# Binding a Helical Face of Mixed Chemistry

A surface that mixes charged and greasy side chains poses two problems at once. Charges give up water only reluctantly, so they need polar partners, while hydrocarbon needs a cover of the right shape. Our target, a DUF2508 family protein from *Lacticaseibacillus saniviri*, sets both problems on a largely helical face, and our binder is an antibody Fv. Every structure and binding outcome here comes from computation, not measurement.

Target: MFGRTKHQLKTQADQQLLEDIEEARLQIRLKRDLMTQMTDTDEQLKMSLLIQQGIFNFLYHQARVRQVSPKQVAAITAQRMNRDY

Starting design: VH: DVQLQESGPSLVKPSQTLSLTCSVTGDSSDFFRLSWIRKFPGNRLEYMGYVNRFGITNYNPSLKSRISITRDTSKNQYYLDLNSVTTEDTATYYCANNYAFYWGQGTLVTVSA VL: DIVLTQSPATLSVTPGNSVSLSCRASQSIEFLLHWYQQKSHESPRLLIKAALILESGIPSRFSGSGSGTDFTLSINSVETEDFGMYFCQQSESYPLTFGGGTKLEIK

Computed backbone of the complex, before any changes:
Amino acid sequence: MFGRTKHQLKTQADQQLLEDIEEARLQIRLKRDLMTQMTDTDEQLKMSLLIQQGIFNFLYHQARVRQVSPKQVAAITAQRMNRDY
Amino acid sequence: DVQLQESGPSLVKPSQTLSLTCSVTGDSSDFFRLSWIRKFPGNRLEYMGYVNRFGITNYNPSLKSRISITRDTSKNQYYLDLNSVTTEDTATYYCANNYAFYWGQGTLVTVSA
Amino acid sequence: DIVLTQSPATLSVTPGNSVSLSCRASQSIEFLLHWYQQKSHESPRLLIKAALILESGIPSRFSGSGSGTDFTLSINSVETEDFGMYFCQQSESYPLTFGGGTKLEIK
């Protein structure tokens, strides 16, 4: 922390945010695939999926508010969302 | 389809740095993280860590001071450096994607005087 | 770290019979348990994702069940090509961890 500029700290924070968005997308995809394999809806899995979708939406909103690189955010969203929905 | 191929020396002396390369080819559109995993004699598997496309790393705490995972984006290559090796680091080393769903073929590295 | 305990360590079976392999997690990993086959001198091959999902190209005699802490890989009517090592792996948290393996061998 000491010895770093405000720009370096923001860059690191933005990169961590993008990592968290990617993790949320991977979790959403895996949980959706799992739900297609089940004959009965598991309510705990259904809630877990809704939580992950909420996390993704929150993180995506944070990326817009914090002016994270729009090109990187758009590329992640376009590629992953086309696969997922 | 994505293809992963490890390369590097098969023999390393104790106290040296083990350095491996993973080359990634094919369709890498879902490829977000590059992981390194090793298999010891006796079939024990150890997850070593990953680097993502932004350069963020996550290392197994068991290796934290000795491991470095990096990427050369221009070559689509990933590197493992393991410092101060001992004979206990003898293993087959694999690179793998995201959750380790797809693995390279592996490369045996022997650490011996 | 999440510990995965596989049992049995070795399982001897006559081809044509069915077997079940166990993997238990030290804490709940929901469905984030994956199964791999590894034959001698080969890399691990993904069989089952997320406890239940059969990977494309894997024969339907393989199936997975379980959630939380107890997981089972089942092989219905074992074939000679199925002999080898089987590993479970969790992706709930990093570091990713693996079970100790079950060796499936001919009886």

Binder residues carry H: for the heavy chain or L: for the light chain, and target residues have no prefix. Numbering is sequential along each chain. Each design modifies the running best, initially the starting sequence.

## 1. H:F32L + H:R33F

In the first heavy-chain loop, H:Phe32 rests against Glu22, and H:Arg33 forms salt bridges with Glu19 and Glu23. The variant should bind the target far less tightly than the running best.

No reliable pose emerges. Phenylalanine cannot balance two carboxylates, a likely cost, though the smaller leucine may also contribute.

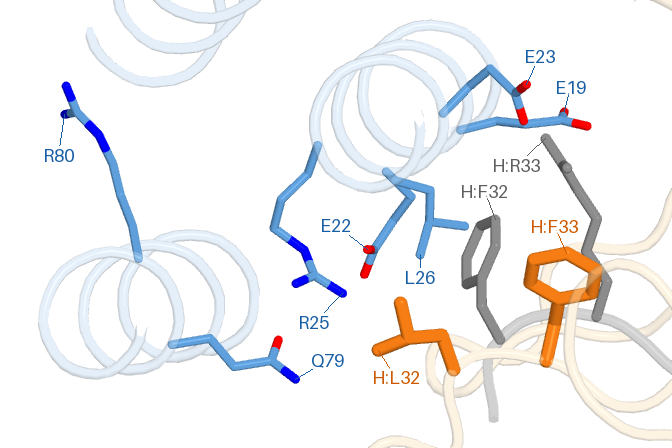
H:F32L + H:R33F near Glu19, Glu22 and Glu23, with old side chains gray, new ones orange and target residues blue. Here and below, any dashes link polar atoms that lie close in one sampled model; a bond that most other predictions lack is treated as absent in the text.

## 2. H:Y50N + L:A50Y

H:Tyr50 hydrogen-bonds to Glu19, while L:Ala50, in the second light-chain loop, lies against Leu30 and Leu34. Predicted binding goes down sharply.

The model cannot place this variant with confidence. Asparagine may be too short to reach Glu19, and tyrosine too large for the alanine's space.

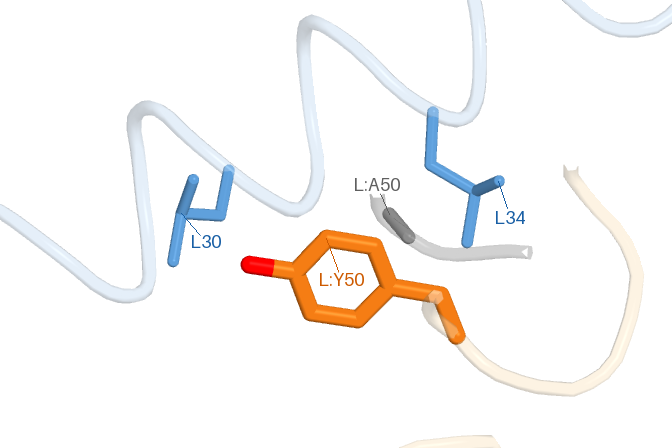
L:A50Y beside Leu30 and Leu34.

## 3. H:I56L + L:S91N

H:Ile56, in the second heavy-chain loop, touches Gln15, and L:Ser91 has no persistent target contact. Against the target, these swaps make for an essentially unchanged binder in the prediction.

H:Leu56 meets Gln16 and Glu19, and L:Asn91 grazes Gln27. Nearby, H:Phe54 gains a backbone hydrogen bond to Gln15. The additional contacts bring no clear advantage, so we keep the starting design.

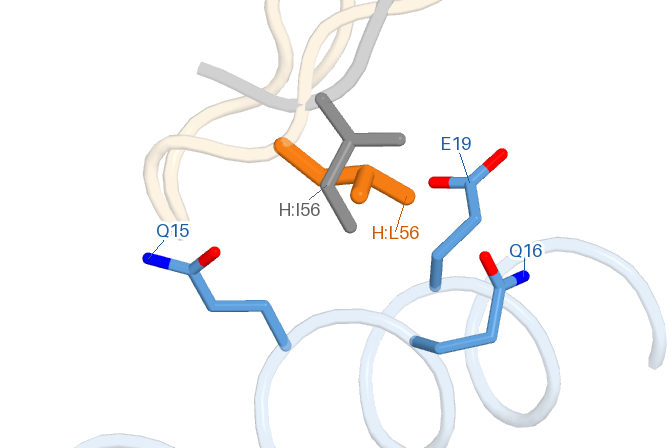
H:I56L among Gln15, Gln16 and Glu19.

## 4. L:A50Y + L:I53Y

L:Ala50 meets Leu30 and Leu34, and L:Ile53 lies along Asp33, Leu34 and Gln37. This variant should bind less tightly than the running best.

Its pose is uncertain. Two new rings in one loop may crowd the helix, holding the remaining interface apart.

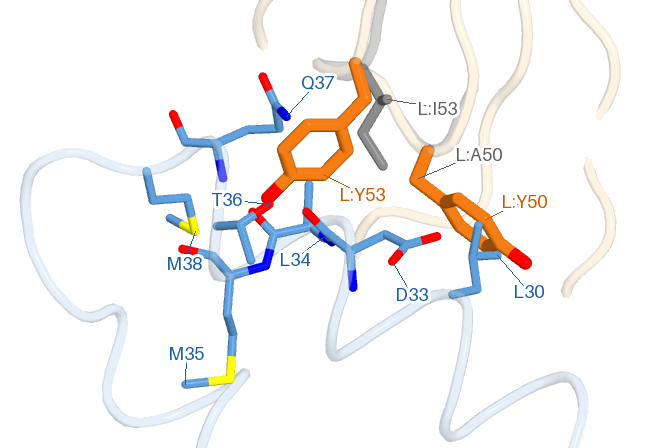
L:A50Y + L:I53Y near Leu30, Asp33, Leu34 and Gln37, with the variant overlaid on the earlier design's pose.

## 5. H:R33N + H:F54L

H:Arg33 pairs with Glu19 and Glu23, while H:Phe54 covers Leu18, Gln72 and Ile76. With these swaps, computed binding falls steeply.

There is no trustworthy pose to inspect. Asparagine lacks arginine's charge and reach, and leucine offers less surface than phenylalanine; either loss could matter.

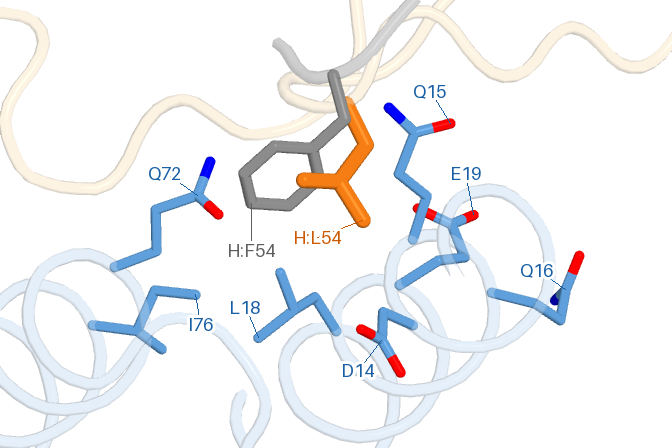
H:F54L near Leu18, Gln72 and Ile76, with the variant superimposed on the earlier design's pose.

## 6. H:R53Y + L:A50F

H:Arg53 makes a salt bridge with Glu22, and L:Ala50 sits against Leu30 and Leu34. The pair makes for a much worse predicted binder.

The complex is not confidently resolved. Losing the salt bridge is one plausible cause. Crowding is another, since every ring tried at L:50 accompanies a decline, although always with a second swap.

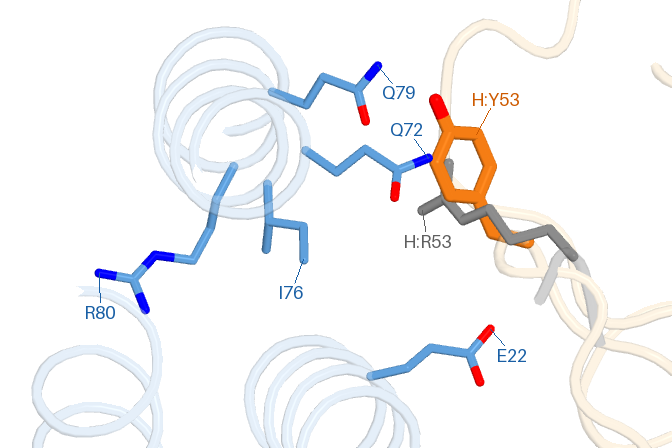
H:R53Y near Glu22, Gln72 and Ile76.

## 7. H:F54Y + L:E30D

H:Phe54 contacts Leu18, Gln72 and Ile76, while L:Glu30, in the first light-chain loop, only brushes Lys31 and Ser48. The variant should bind more tightly than the running best.

H:Tyr54 lies against Gln15, Leu18, Glu19, Glu22 and Gln72, with a hydrogen bond to Glu22 and a backbone hydrogen bond to Gln15. L:Asp30 makes no lasting contact. Tyrosine probably suits this mixed patch by combining a ring with a polar tip, though its effect is not isolated. Both swaps carry forward.

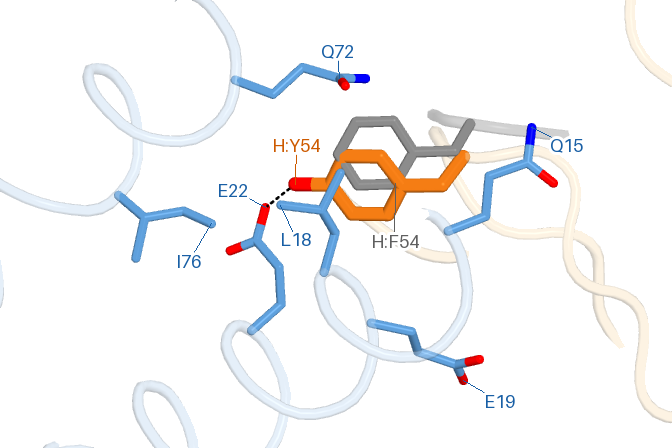
H:F54Y among Gln15, Leu18, Glu19, Glu22 and Gln72.

## 8. H:I56V + L:F31Y

H:Ile56 now touches Gln15, Gln16 and Glu19, and L:Phe31 covers Leu34 and Met38. Predicted binding goes up.

H:Val56 retains the Gln15 contact. L:Tyr31 keeps both hydrophobic partners and adds a hydrogen bond to Asp42 in a target loop. A hydroxyl reaching an acid beside a greasy patch is a plausible gain, and the smaller valine may also help. This becomes the running best.

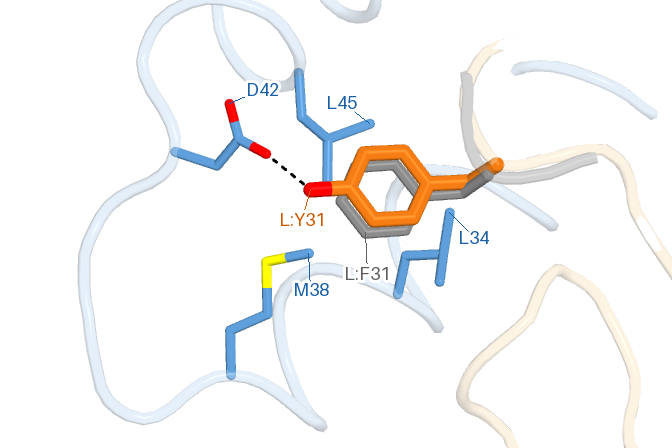
L:F31Y beside Leu34, Met38 and Asp42.

## 9. H:S29I + H:Y54R

H:Ser29 skims Gln79, while H:Tyr54 spans the patch around Leu18 and hydrogen-bonds to Gln15 and Glu22. These swaps make for a far worse binder in the model.

No dependable pose results. Arginine might seem suited to nearby glutamates, but it probably replaces the ring's packing poorly. The bulkier H:Ile29 could also disturb its loop.

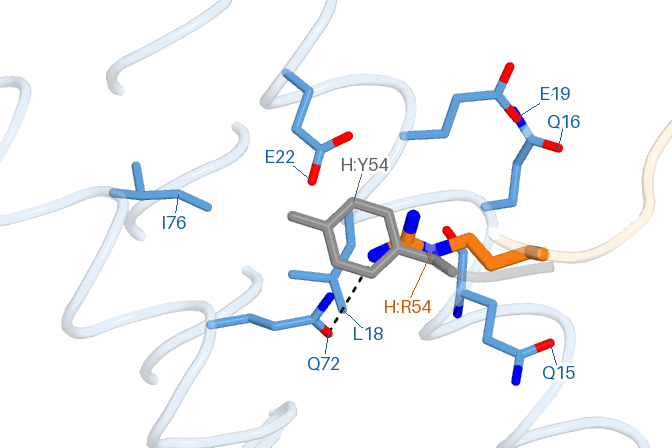
H:Y54R near Gln15, Leu18, Glu19 and Glu22.

## 10. H:R33T + H:R53Q

Between them, H:Arg33 and H:Arg53 form salt bridges with Glu19, Glu22 and Glu23. The variant should bind much less tightly than the running best.

The prediction settles on no convincing arrangement. Both replacements are polar but neutral, suggesting that hydrogen-bonding ability alone cannot compensate this acidic cluster.

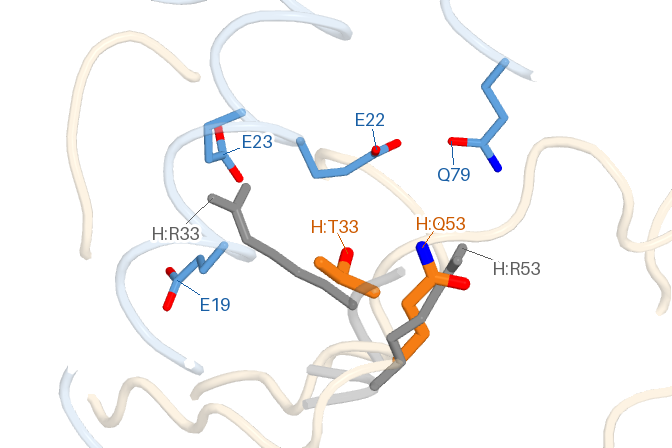
H:R33T + H:R53Q facing Glu19, Glu22 and Glu23.

## 11. H:N52E + L:Y31D

H:Asn52 hydrogen-bonds to Glu19. L:Tyr31 covers Leu34 and Met38 and bonds to Asp42. Modelled binding drops heavily.

The docking is unreliable, but the chemistry suggests a cause: each swap puts a negative charge where a neutral group bonded to an acid. The light chain also loses a ring.

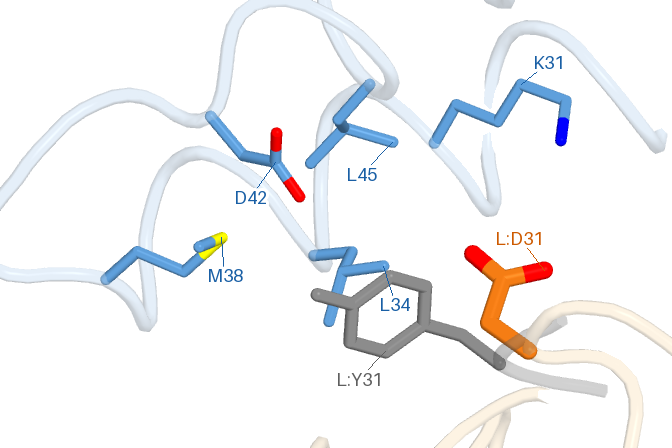
L:Y31D near Leu34, Met38 and Asp42.

## 12. H:Y50S + H:Y99F

H:Tyr50 bonds to Glu19. H:Tyr99, in the third heavy-chain loop, bonds to Glu23 and Gln27 and leans on Glu23 and Leu26. The result is a much worse predicted binder.

We obtain no credible pose. Serine keeps a hydroxyl without the reach, while phenylalanine keeps a ring without the hydroxyl. Either could break the polar network.

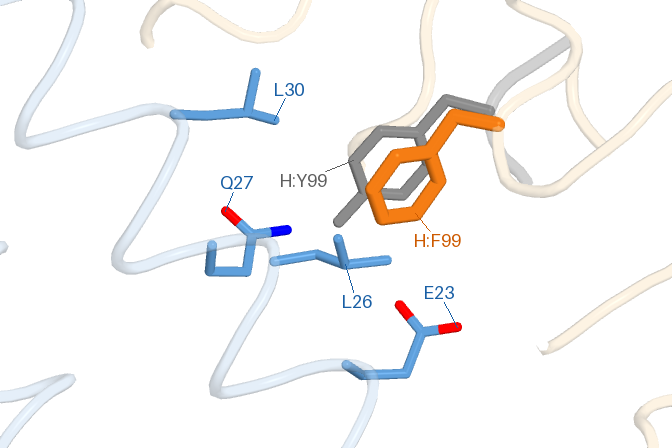
H:Y99F beside Glu23, Leu26 and Gln27.

## 13. L:Y31F + L:L32F

L:Tyr31 contacts Leu34 and Met38 and hydrogen-bonds to Asp42, while L:Leu32 lightly touches Gln27 and Leu30. This variant should bind less tightly than the running best.

L:Phe31 keeps the hydrophobic contacts but loses the hydrogen bond, and L:Phe32 meets Lys31. Together with design 8, this supports a role for the hydroxyl, though the second ring may share responsibility.

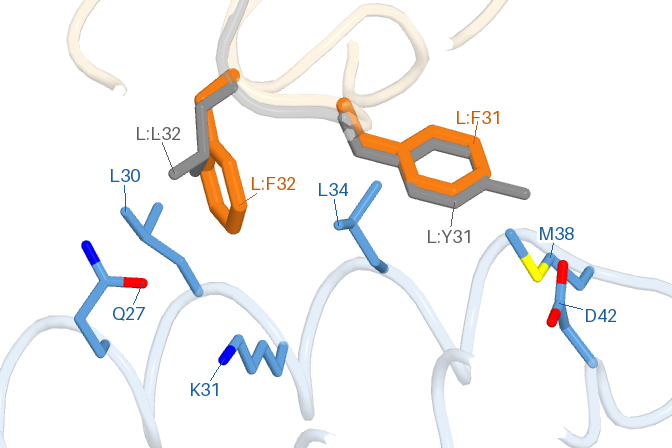
L:Y31F + L:L32F near Lys31, Leu34, Met38 and Asp42.

## 14. H:N52K + H:R53L

H:Asn52 bonds to Glu19, and H:Arg53 pairs with Glu22. Here computed binding goes down a long way.

H:Lys52 rests against Glu19 without a salt bridge, and H:Leu53 scarcely reaches it. H:Arg33 and H:Tyr50 lose their bonds to Glu19, while H:Tyr54 loses its bond to Glu22 and finds others to Glu19 and Gln72. Moving the positive charge by one residue apparently disrupts a network that depends on geometry.

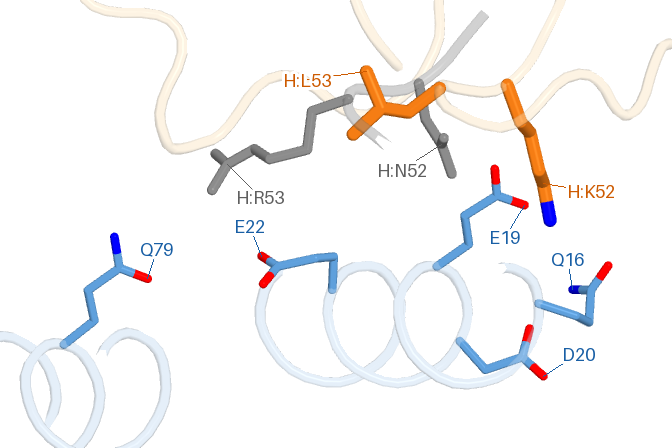
H:N52K + H:R53L near Glu19 and Glu22.

## 15. H:Y54D + L:I53Q

H:Tyr54 covers the Leu18 patch and bonds to Gln15 and Glu22, while L:Ile53 contacts Asp33, Leu34 and Gln37. These swaps make for a worse binder, by prediction.

H:Asp54 keeps the backbone bond to Gln15 and bonds to Gln72, but the ring's packing disappears. L:Gln53 retains only Gln37, and neighboring contacts with Leu34 and Met38 are lost. L:Asp30 gains bonds to Lys31 and Ser48, evidently too little to offset the changes.

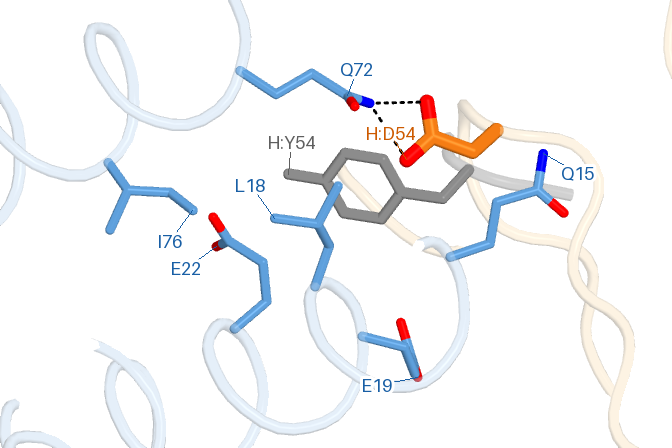
H:Y54D among Gln15, Leu18, Glu22 and Gln72.

## 16. L:A51M + L:L52K

L:Ala51 has no consistent target contact, and L:Leu52 touches Leu34. The variant should bind more tightly than the running best.

L:Lys52 lies along Leu34, Gln37 and Met38, while L:Met51 just brushes Leu34 and Met38. Lysine's long hydrocarbon stem can plausibly pack while its charge stays in water. Elsewhere, L:Asp30 gains a salt bridge to Lys31 and a hydrogen bond to Ser48, and L:Tyr31 trades Met38 for Gln44, though L:Ala50 leaves Leu34. The benefit may be spread across this rearrangement. Both swaps join the running best.

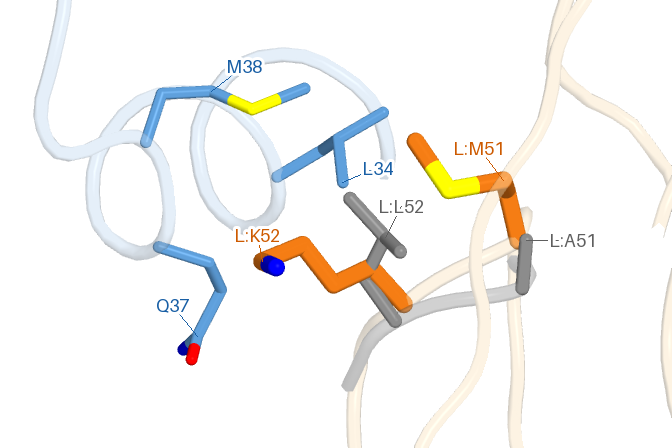
L:A51M + L:L52K beside Leu34, Gln37 and Met38.

## 17. H:F32W + L:L32K

H:Phe32 rests on Glu22 and Leu26, and L:Leu32 on Gln27. Predicted binding falls sharply.

H:Trp32 keeps the same partners, while L:Lys32 hardly touches Gln27. H:Phe101 loses Leu30, and light-chain contacts with Gln44 and Ser48 disappear, although new hydrogen bonds form to Gln27 and Gln79. Extra bulk or repulsion from Lys31 could contribute, but the contacts do not fully explain so large a decline.

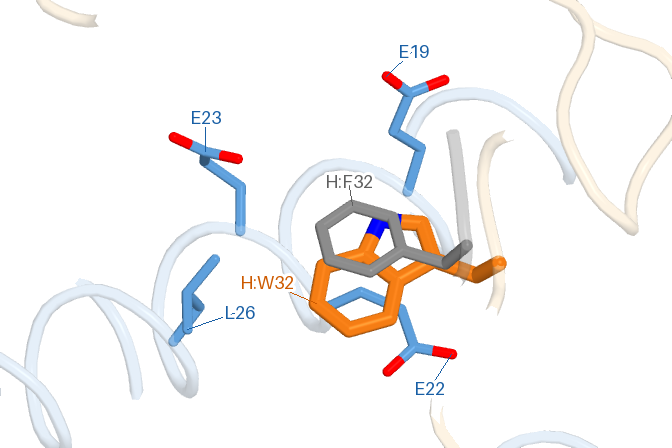
H:F32W near Glu22 and Leu26.

## 18. H:V56H + L:K52Y

H:Val56 touches Gln15 and Gln16, and L:Lys52 spans Leu34, Gln37 and Met38. The pair makes for a far worse modelled binder.

H:His56 hydrogen-bonds to Glu19, while L:Tyr52 retains only Leu34. The first light-chain loop loses contacts with Gln44, Leu45 and Ser48. Reduced light-chain coverage probably outweighs the new bonds, though histidine may also fit poorly.

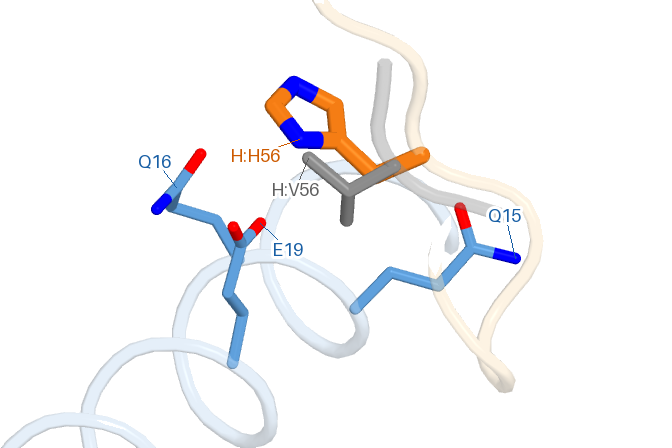
H:V56H among Gln15, Gln16 and Glu19.

## What the target asks of a binder

The overall best is design 16, which carries H:F54Y + H:I56V + L:E30D + L:F31Y + L:A51M + L:L52K. It has a confidently modelled interface and is predicted to bind far better than the start.

Final design: VH: DVQLQESGPSLVKPSQTLSLTCSVTGDSSDFFRLSWIRKFPGNRLEYMGYVNRYGVTNYNPSLKSRISITRDTSKNQYYLDLNSVTTEDTATYYCANNYAFYWGQGTLVTVSA VL: DIVLTQSPATLSVTPGNSVSLSCRASQSIDYLLHWYQQKSHESPRLLIKAMKILESGIPSRFSGSGSGTDFTLSINSVETEDFGMYFCQQSESYPLTFGGGTKLEIK

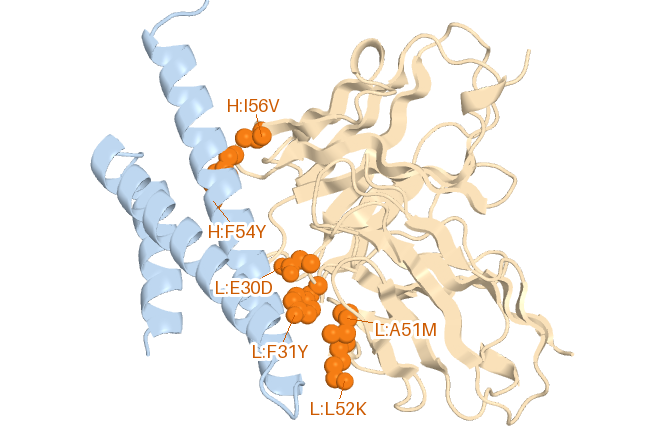
The whole final complex, with the target pale blue, the binder pale orange and side chains that differ from the start as orange spheres.

Because swaps come in pairs, preferences at individual positions remain inferences. At the acidic cluster of Glu19, Glu22 and Glu23, the predictions favor arginines at H:33 and H:53, supported by neutral hydrogen-bond donors: H:Tyr50, H:Asn52 and H:Tyr99. H:Asp30 and L:Asp30 supply opposite charges for Arg29 and Lys31.

Where hydrophobic surface borders an acid, they favor tyrosine, with H:Tyr54 joining Leu18 to Glu22 and L:Tyr31 joining Leu34 to Asp42. H:Phe32 and H:Phe101 cover Leu26 and Leu30. Around Leu34, they favor a small L:Ala50, a long, flexible L:Lys52 beside L:Met51, and an aliphatic L:Ile53. Modest aliphatic side chains also suit H:56 and L:32.

The predictions argue against removing either arginine, charging H:52, stripping the interface tyrosines of rings or hydroxyls, and crowding the second light-chain loop with aromatics.